Side-chain changes in a minibinder designed against a CheD protein

The target was a probable chemoreceptor glutamine deamidase, CheD, from Leptospiraceae, possibly a single domain of it, with the sequence: MNSMKPSVQEIYLQPGEYFWGGENNRVKTLLGSCVAICIWHPRFKIGGMSHCLLPSRGSQGGEQPQAELSGKYVDECLEIFFREMVRAGTRKQDYVVKVFGGGNMFELKDPSGATVGERNIEMLKVVLAREGISIAAQHLGGKGHRNVIFQLWNGDCWVKHADLLLPTGHEET

The starting design was a 70-residue minibinder with the sequence: MTEEERERIRRIRRRLLRITRRLLRRAYRRGSSQETINDLIEAYWRALNLGQEFEEGFGDDPDIPFREIN

In silico complex, binder last:
């Protein structure tokens, strides 16, 4: 990490949050099955980071016209970032994209046999591929959680991967 | 924030993680609604992130280093 950067603004992302900013920002989060999408413009040194919980909103509760996009969902958060790119006068292909997370924190699978982490990874890859966006770097899947640091001044991402699973059986007394 | 306050938060986080994980496992076994499961997933991850911005050295296991991903 570069300790010579004065006036760095530290941003911690809670689940479901996202951040868009510039060169003086360092963004941090802790991921389990959630995914972080880090997006960086190498020339203008702007970009964003997300902490997405679930792949999509789904069909629960029917349609709601004009519902605001949410950082909780992979598909909606990518749309948020695409809109930020347009507001900045830039193109999707101008950005470097790195993705992290999607780990299995406990051995639970839905009836389809997929974990939440696996579904999040699938969604982000599907959307990015549909938009023609390459993933420049990734650290996805497996077991345990990840601490992620994204430095907007140089686009570097740093990951600490703890391969610890939480207990699967009983609460200890 | 003092170390005592950080340790109190760690204890709360650990208890919330145990409770929400138990409820989530039960919800999966019972075939609870997707809405219930999603709410419990959200609660679990919010518990995991509770107070992490106050931990010195963020990702505070000194034996596991950060690695640059390029």
């Amino acid at each position: 990490m570069n300790s010579m950067k004065p006036s760095v603004q530290e941003i911690y992302l809670q689940p479901g949050e996202y951040f868009w900013g510039g060169e003086n920002n360092r963004v941090k989060t802790l991921l389990g099955s959630c995914v972080a999408i880090c997006i960086w413009h190498p020339r203008f040194k702007i970009g964003g980071m997300s902490h997405c919980l679930l792949p999509s909103r789904g069909s629960q509760g029917g349609e709601q016209p004009q519902a605001e996009l949410s950082g909780k969902y992979v598909d909606e958060c990518l749309e948020i970032f695409f809109r930020e790119m347009v507001r900045a006068g830039t193109r999707k292909q101008d950005y470097v994209v790195k993705v992290f997370g999607g780990g299995n924190m406990f051995e639970l699978k839905d009836p389809s046999g997929a974990t939440v982490g696996e579904r999040n990874i699938e969604m982000l890859k599907v959307v990015l591929a549909r938009e023609g966006i390459s993933i420049a770097a990734q650290h996805l899947g497996g077991k345990g959680h990840r601490n992620v640091i994204f430095q907007l001044w140089n686009g570097d991402c740093w990951v600490k991967h703890a391969d610890l699973l939480l207990p699967t059986g009983h609460e200890e007394t | 924030m003092t170390e005592e306050e950080r340790e109190r938060i760690r204890r709360i986080r650990r208890r919330l993680l145990r409770i929400t994980r138990r409820l989530l496992r039960r919800a999966y076994r019972r075939g609870s609604s997707q809405e219930t499961i999603n709410d419990l997933i959200e609660a679990y991850w919010r518990a995991l992130n509770l107070g992490q911005e106050f931990e010195e050295g963020f990702g505070d296991d000194p034996d596991i280093p950060f690695r640059e991903i390029n």

The binder had two helices followed by a long C-terminal loop. Its first helix lay against a target loop carrying Phe106 and Leu108. Its second helix crossed the target surface formed by Tyr12, Pro15, Leu30 to Cys34, Leu53 and Lys72, and its own loop ran along the target strands bearing Asn147, Ile149 and Trp158 to Lys160. All structures and binding effects described here were computed, and none was measured. In each trial, one or two binder residues were changed in the best design so far, and the variant was compared with that design.

In trial 1, glutamate 42 was changed to proline and glutamate 68 to aspartate, and the variant ranked far worse than the starting design. Binder Glu42, in the second helix, had rested against target Leu53 and formed a salt bridge with Lys72. Binder Glu68, in the loop, had lain against target Trp158, close to the like charge of Asp156. The variant could not be placed reliably on the target, so its contacts were unknown. Proline removes the charge and tends to disrupt a helix, making it the likelier cause, but the two changes were not separated.

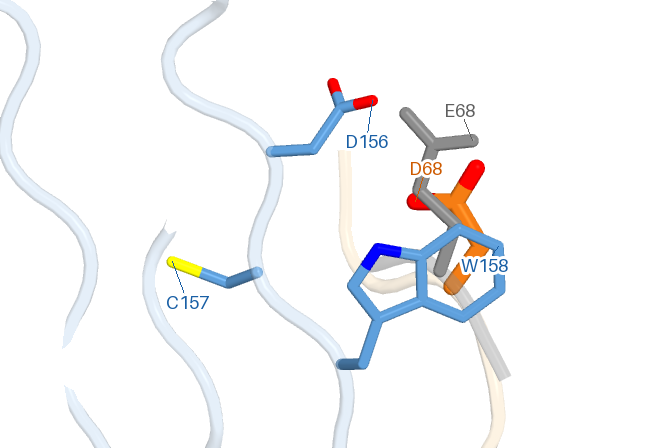
The change of binder glutamate 68 to aspartate near target Asp156, Cys157 and Trp158, with the old side chain in gray, the new one in orange and target residues in blue. Throughout, dashed lines are the polar contacts of just the one model drawn; the description keeps to bonds found in a majority of the models.

Trial 2 changed tyrosine 44 to phenylalanine and left the ranking about the same. The tyrosine, in the second helix, had touched target Phe106 and Leu166, and the phenylalanine retained the contact with Phe106. The hydroxyl group therefore seemed to contribute little. The starting design was kept.

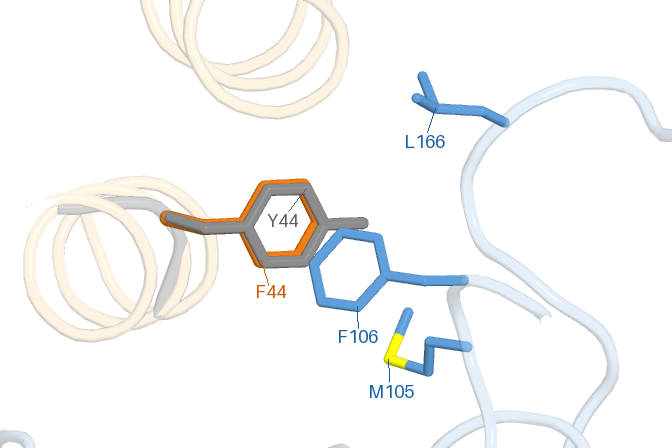
Binder tyrosine 44 to phenylalanine, shown with target Met105, Phe106 and Leu166.

Trial 3 combined glutamate 35 to lysine with glutamate 53 to asparagine, for a predicted loss of binding. Binder position 35, in the second helix, had no lasting contact with the target in either form. Loop position 53 lay against target Tyr12 both before and after, while binder Trp45 lost its contact with target Phe106. These small differences did not clearly account for the loss, and neither change was kept.

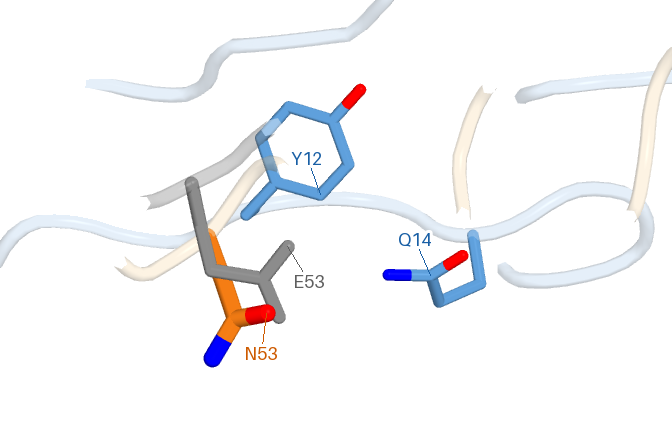
Binder glutamate 53 to asparagine, shown with target Tyr12 and Gln14.

In trial 4, isoleucine 37 to lysine and arginine 46 to leucine were together predicted to strengthen binding. Both positions were in the second helix, and position 37 made no persistent target contact before or after. Binder Arg46 had packed against target Pro15 and hydrogen-bonded to its backbone, but it had also held a positive charge near target Lys72. Leucine kept the packing and gave up both the hydrogen bond and the charge. Elsewhere, binder Tyr28 lost its packing against target Asp110. Relief of repulsion from Lys72 was a plausible source of the gain, although Lys37 may also have contributed. Both changes were carried forward in the new best design so far.

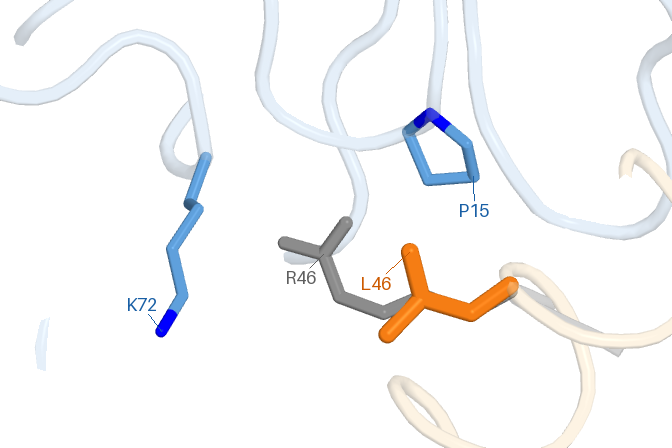
Binder arginine 46 to leucine, shown with target Pro15 and Lys72.

Trial 5, glutamate 42 to glutamine with phenylalanine 58 to histidine, gave a large predicted loss. Binder Gln42 still touched target Leu53 but could not form the salt bridge with Lys72. Binder Phe58, in the loop, had nestled among target Tyr12, Lys28, Thr29, Asn147 and Ile149, whereas the smaller, more polar histidine made only a hydrogen bond to Lys28. Binder Ile64 also parted from target Ala162. The lost charge pair and the lost aromatic packing were both credible causes, and the variant was discarded.

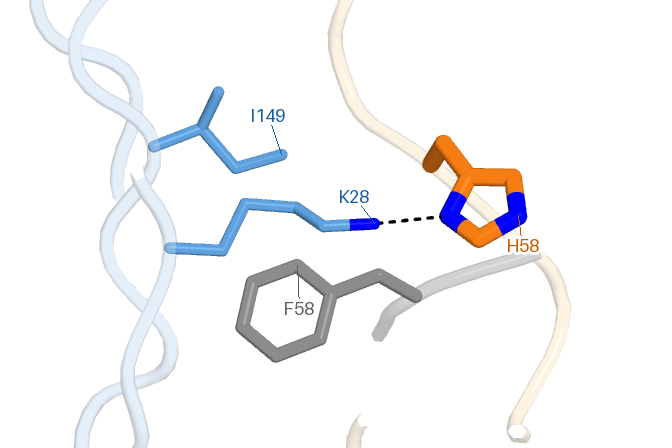
Binder phenylalanine 58 to histidine near target Lys28 and Ile149, with the old binder overlaid on the new pose.

Trial 6 changed glutamate 53 to asparagine alone, and the variant ranked worse. This change could thus have been enough to produce the loss in trial 3. Both side chains touched target Tyr12, so the contacts offered no explanation, though the length or charge of glutamate may have mattered. Binder Glu53 was retained.

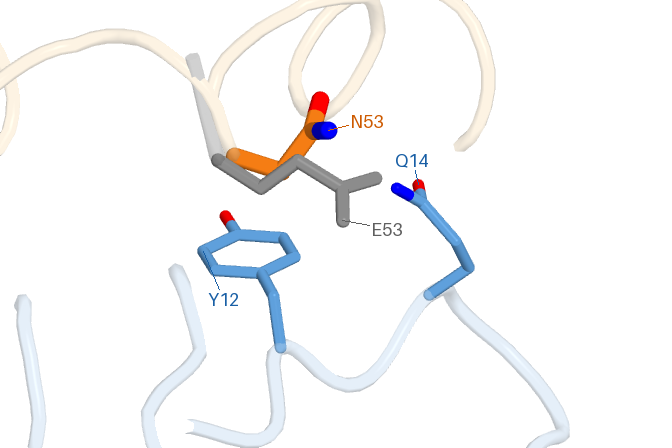
Binder glutamate 53 to asparagine, with target Tyr12 and Gln14 drawn alongside.

In trial 7, glutamate 42 to asparagine and aspartate 61 to glutamate were predicted to weaken binding greatly. Binder Asn42 lost both the packing against target Leu53 and the salt bridge with Lys72. In the loop, Asp61 had only grazed target Lys160, and the longer glutamate reached it and formed a salt bridge. Contacts also shifted along the helices: for example, binder Leu48 gained target His145, while binder Asn38 lost target Leu54 and binder Trp45 lost packing against target Ser33. The new salt bridge did not rescue the variant, which was dropped. As in trials 1 and 5, a large loss accompanied removal of Glu42, suggesting that its pairing with Lys72 mattered, although a second change was present each time.

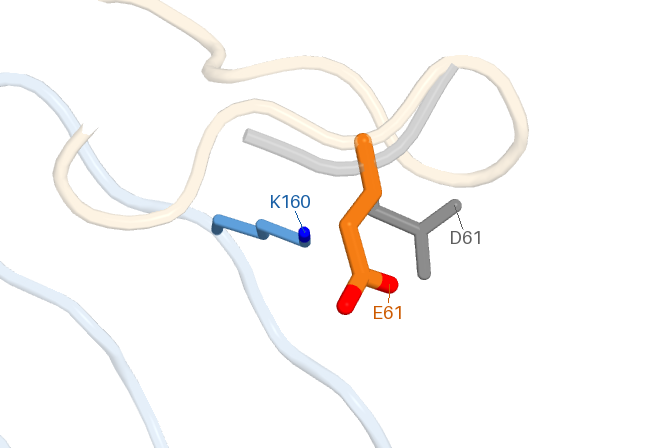
Binder aspartate 61 to glutamate, shown with target Lys160.

Trial 8 paired arginine 22 to isoleucine with phenylalanine 66 to aspartate, and the result ranked worse. Binder Arg22, in the first helix, had made no regular contact, whereas isoleucine touched target His170. Binder Phe66, in the loop, had covered target Asn147, Ile149, Trp158, Val159 and Lys160, but aspartate merely brushed Cys157. The pose shifted, binder Ile64 left target Lys160 and Ala162, and the backbone hydrogen bond between binder Arg67 and target Val159 was lost. A small charged group was probably a poor fit for this largely nonpolar patch, though its effect was not isolated. Neither change was kept.

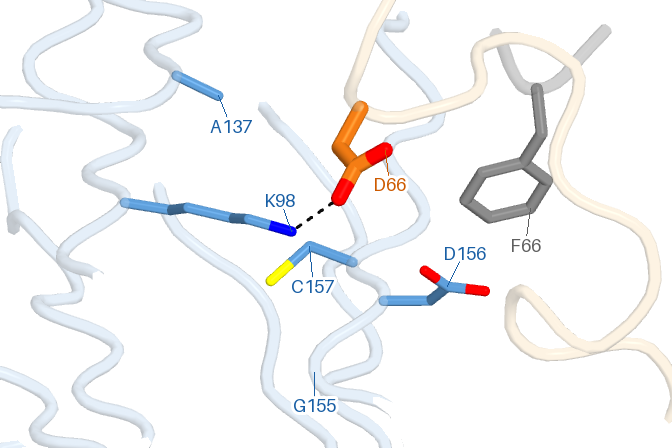
Binder phenylalanine 66 to aspartate near target Lys98, Ala137, Gly155, Asp156 and Cys157, with the old binder overlaid on the new pose.

Trial 9 changed tyrosine 44 to phenylalanine, now in the design from trial 4, with no appreciable predicted effect. Both rings lay against target Phe106, and this time phenylalanine also touched Leu166. That contact had disappeared in trial 2 with equally little consequence, so it appeared peripheral. Binder Tyr44 stayed.

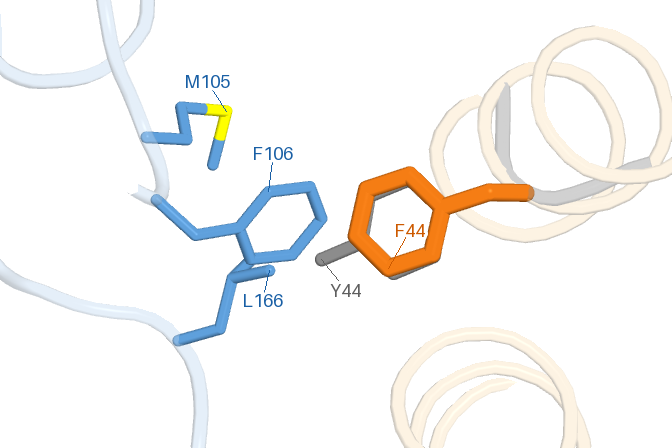
Binder tyrosine 44 to phenylalanine, with target Met105, Phe106 and Leu166 drawn alongside.

In trial 10, asparagine 49 to tyrosine and phenylalanine 58 to tryptophan produced a large predicted loss. Binder Asn49, in the second helix, had hydrogen-bonded to target Tyr12 and the backbone of Leu30 while touching Tyr12 and Pro15. Binder Phe58 had occupied the adjoining site between target Tyr12 and Ile149. No dependable pose was obtained for the variant, and it was discarded. Both changes added bulk near Tyr12, so crowding or loss of the asparagine's hydrogen bonds may have been responsible.

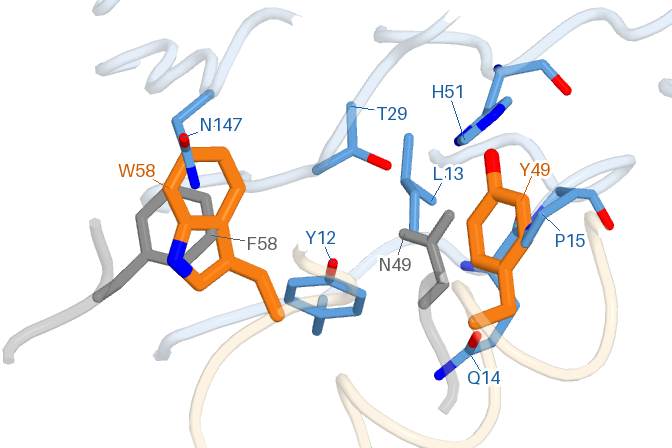
Binder phenylalanine 58 to tryptophan and asparagine 49 to tyrosine, overlaid on the earlier design's pose, with target Tyr12, Leu13, Gln14, Pro15, Thr29, His51 and Asn147.

Trial 11, arginine 21 to leucine, ranked about level with the best design so far. Both residues, in the first helix, rested against target Phe106. The nonpolar stem of arginine presumably served as well as leucine, and the change was not adopted.

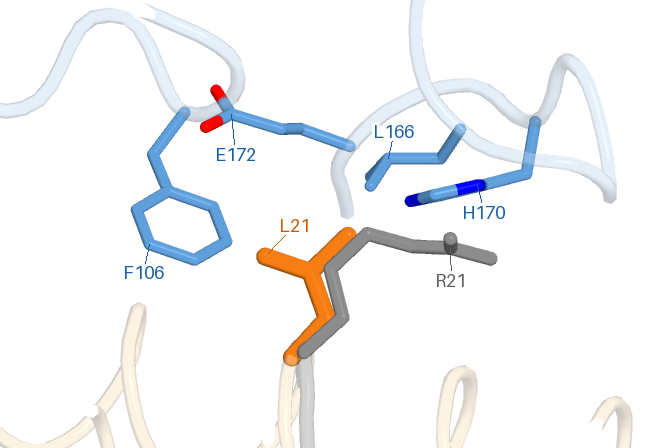
Binder arginine 21 to leucine, shown with target Phe106, Leu166, His170 and Glu172.

Trial 12 changed phenylalanine 66 to methionine, and predicted binding was essentially unchanged. Methionine lost the contact with target Asn147 but still covered Ile149, Trp158, Val159 and Lys160. Set beside the aspartate of trial 8, this suggested that the position needed hydrophobic bulk but not necessarily a ring. Binder Phe66 was retained.

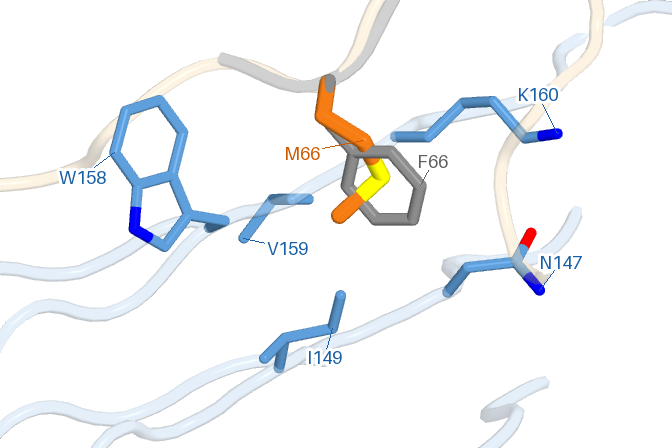
Binder phenylalanine 66 to methionine, shown with target Asn147, Ile149, Trp158, Val159 and Lys160.

In trial 13, tryptophan 45 to glutamate gave a predicted gain. The tryptophan, in the second helix, had packed against target Pro15, Gly32, Ser33, Cys34, Leu53, Met105 and Phe106, with a hydrogen bond to Ser33. Glutamate gave up the packing against Ser33, Met105 and Phe106, but it still hydrogen-bonded to Ser33 and added hydrogen bonds to the backbone of Gly32 and Ser33. Binder Ile41 also gained packing against target Val116, and binder Asn49 against target Leu30. Backbone NH groups in a loop can cradle a carboxylate, which probably explained why a smaller, charged residue outranked a large aromatic one here. This variant became the best design so far.

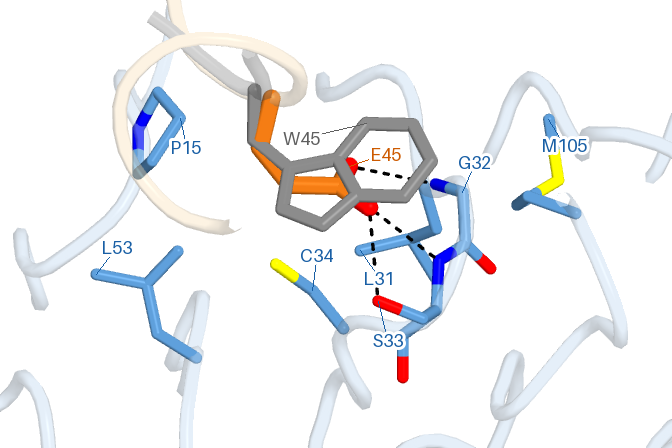
Binder tryptophan 45 to glutamate, shown with target Pro15, Leu31, Gly32, Ser33, Cys34, Leu53 and Met105.

Trial 14 changed leucine 24 to lysine and made little difference to the ranking. The leucine, in the first helix, had touched target Phe106 and Leu108, and lysine kept only Leu108. Binder Tyr44 gained a hydrogen bond to target His145, and binder Leu48 packed against the same residue. Tolerance of a charge suggested that position 24 was partly exposed. The change was not kept.

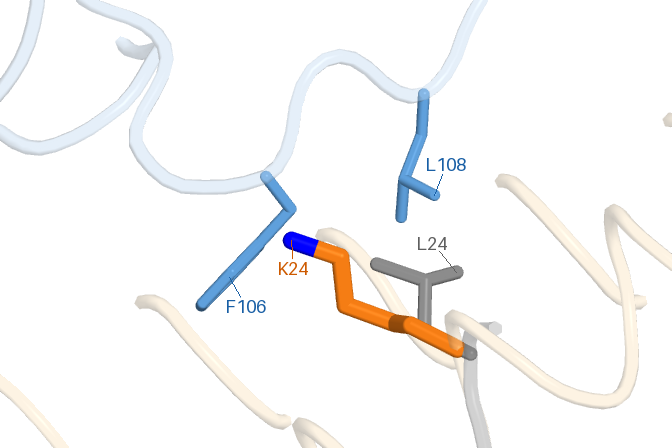
Binder leucine 24 to lysine, shown with target Phe106 and Leu108.

In trial 15, leucine 24 to tyrosine with tyrosine 28 to phenylalanine was predicted to be about neutral. Binder Tyr24 touched target Phe106 and Leu108, as leucine had. One helical turn along, binder Phe28 still lay against target Leu108 and Lys109, and simple packing replaced the tyrosine's hydrogen bond to Asp110. Binder Arg21 gained a salt bridge with target Glu107. The hydrogen bond seemed dispensable in this combination, and the best design so far was unchanged.

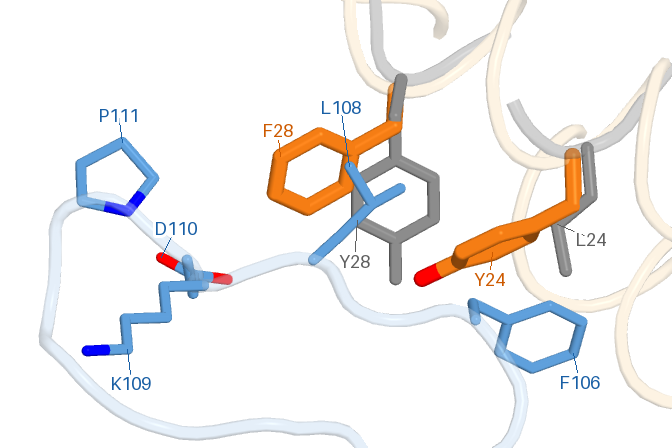
Binder tyrosine 28 to phenylalanine and leucine 24 to tyrosine, shown with target Phe106, Leu108, Lys109, Asp110 and Pro111.

Trial 16, tyrosine 28 to glutamate with glutamate 53 to tyrosine, ranked far worse. Binder Glu28 kept contact with target Leu108 but lost Lys109 and the hydrogen bond to Asp110, whose negative charge may have repelled it. Binder Tyr53 no longer held against target Tyr12. In addition, binder Arg25 lost target Leu108, and binder Gln52 lost target Leu30. Since replacing Glu53 had already been unfavorable in trial 6, the loss could not be assigned to position 28 alone. Both changes were rejected.

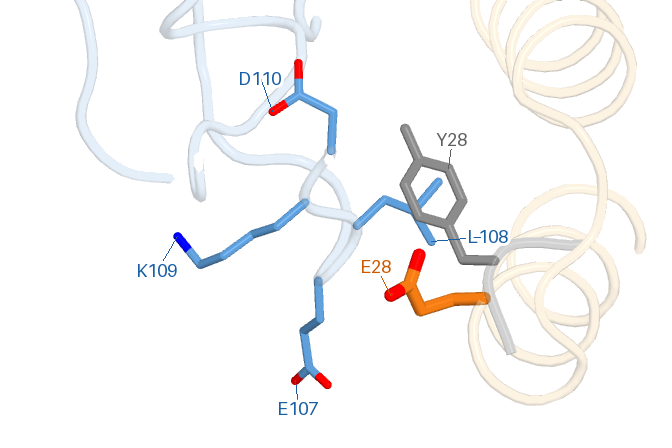
Binder tyrosine 28 to glutamate, shown with target Glu107, Leu108, Lys109 and Asp110.

Trial 17 changed leucine 24 to alanine, with no clear predicted gain or loss. Alanine touched target Phe106 but no longer reached Leu108. Its binder neighbors may have compensated, as Arg21 formed a salt bridge with target Glu107, Arg25 packed against target Phe106 and Tyr28 against target Asp110. Position 24 had now tolerated small, charged and aromatic residues, and leucine was left in place.

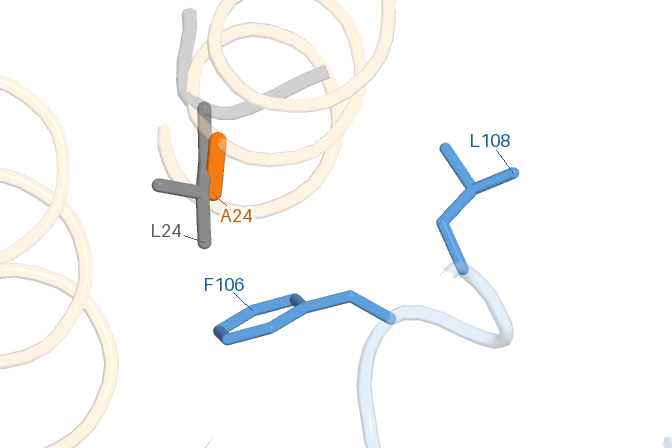
Binder leucine 24 to alanine, shown with target Phe106 and Leu108.

In trial 18, proline 65 to glutamate and phenylalanine 66 to tryptophan left the ranking much as it was. Binder position 65 only skimmed target Val159 and Lys160 in either form. Binder Trp66 kept the contacts of phenylalanine and also reached target Met1, while binder Ile69 gained target Ala137. The patch evidently had room for a larger ring, but the added contacts brought no predicted advantage, and neither change was kept.

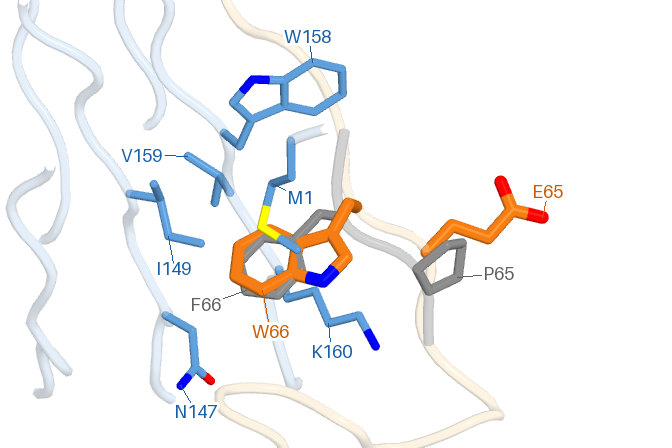
Binder phenylalanine 66 to tryptophan and proline 65 to glutamate, shown with target Met1, Asn147, Ile149, Trp158, Val159 and Lys160.

The best design overall was that of trial 13, carrying isoleucine 37 to lysine, tryptophan 45 to glutamate and arginine 46 to leucine. It ranked far better than the starting design, and its interface was predicted with confidence. Its sequence was: MTEEERERIRRIRRRLLRITRRLLRRAYRRGSSQETKNDLIEAYELALNLGQEFEEGFGDDPDIPFREIN

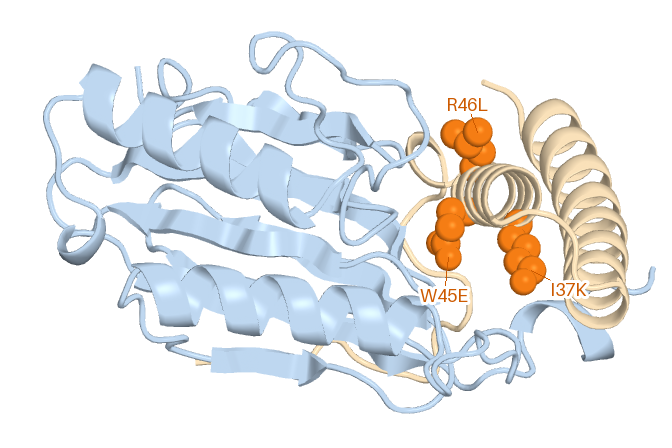
The whole final complex, with the target in pale blue, the binder in pale orange and the side chains that differ from the start as orange spheres.

Taken together, the predictions favored a second helix that matched the polar groups of the target. The clearest preference was for glutamate over tryptophan at binder position 45, hydrogen-bonded to target Gly32 and Ser33. On the evidence of paired changes, they also favored glutamate at 42 to meet target Lys72, an uncharged residue such as leucine at 46 over target Pro15, and asparagine at 49 to bond with target Tyr12 and Leu30.

In the binder loop, the predictions favored glutamate at 53 beside target Tyr12 and, less certainly, phenylalanine at 58 between target Tyr12 and Ile149. A large hydrophobic residue suited position 66 over target Ile149 and Trp158, with phenylalanine, methionine and tryptophan ranking alike. The backbone hydrogen bonds from binder Arg67 and Ile69 to target Val159 and Cys157 appeared to hold the end of the loop, although those binder residues were never varied. Around target Phe106 and Leu108, either tyrosine or phenylalanine served at binder positions 28 and 44, and positions 21 and 24 were permissive. The features to avoid, inferred mostly from paired changes, were loss of the acid at 42 or 53, a positive charge near target Lys72, an acid in place of the ring at 28 or 66, histidine at 58, and added bulk at 49 and 58 together.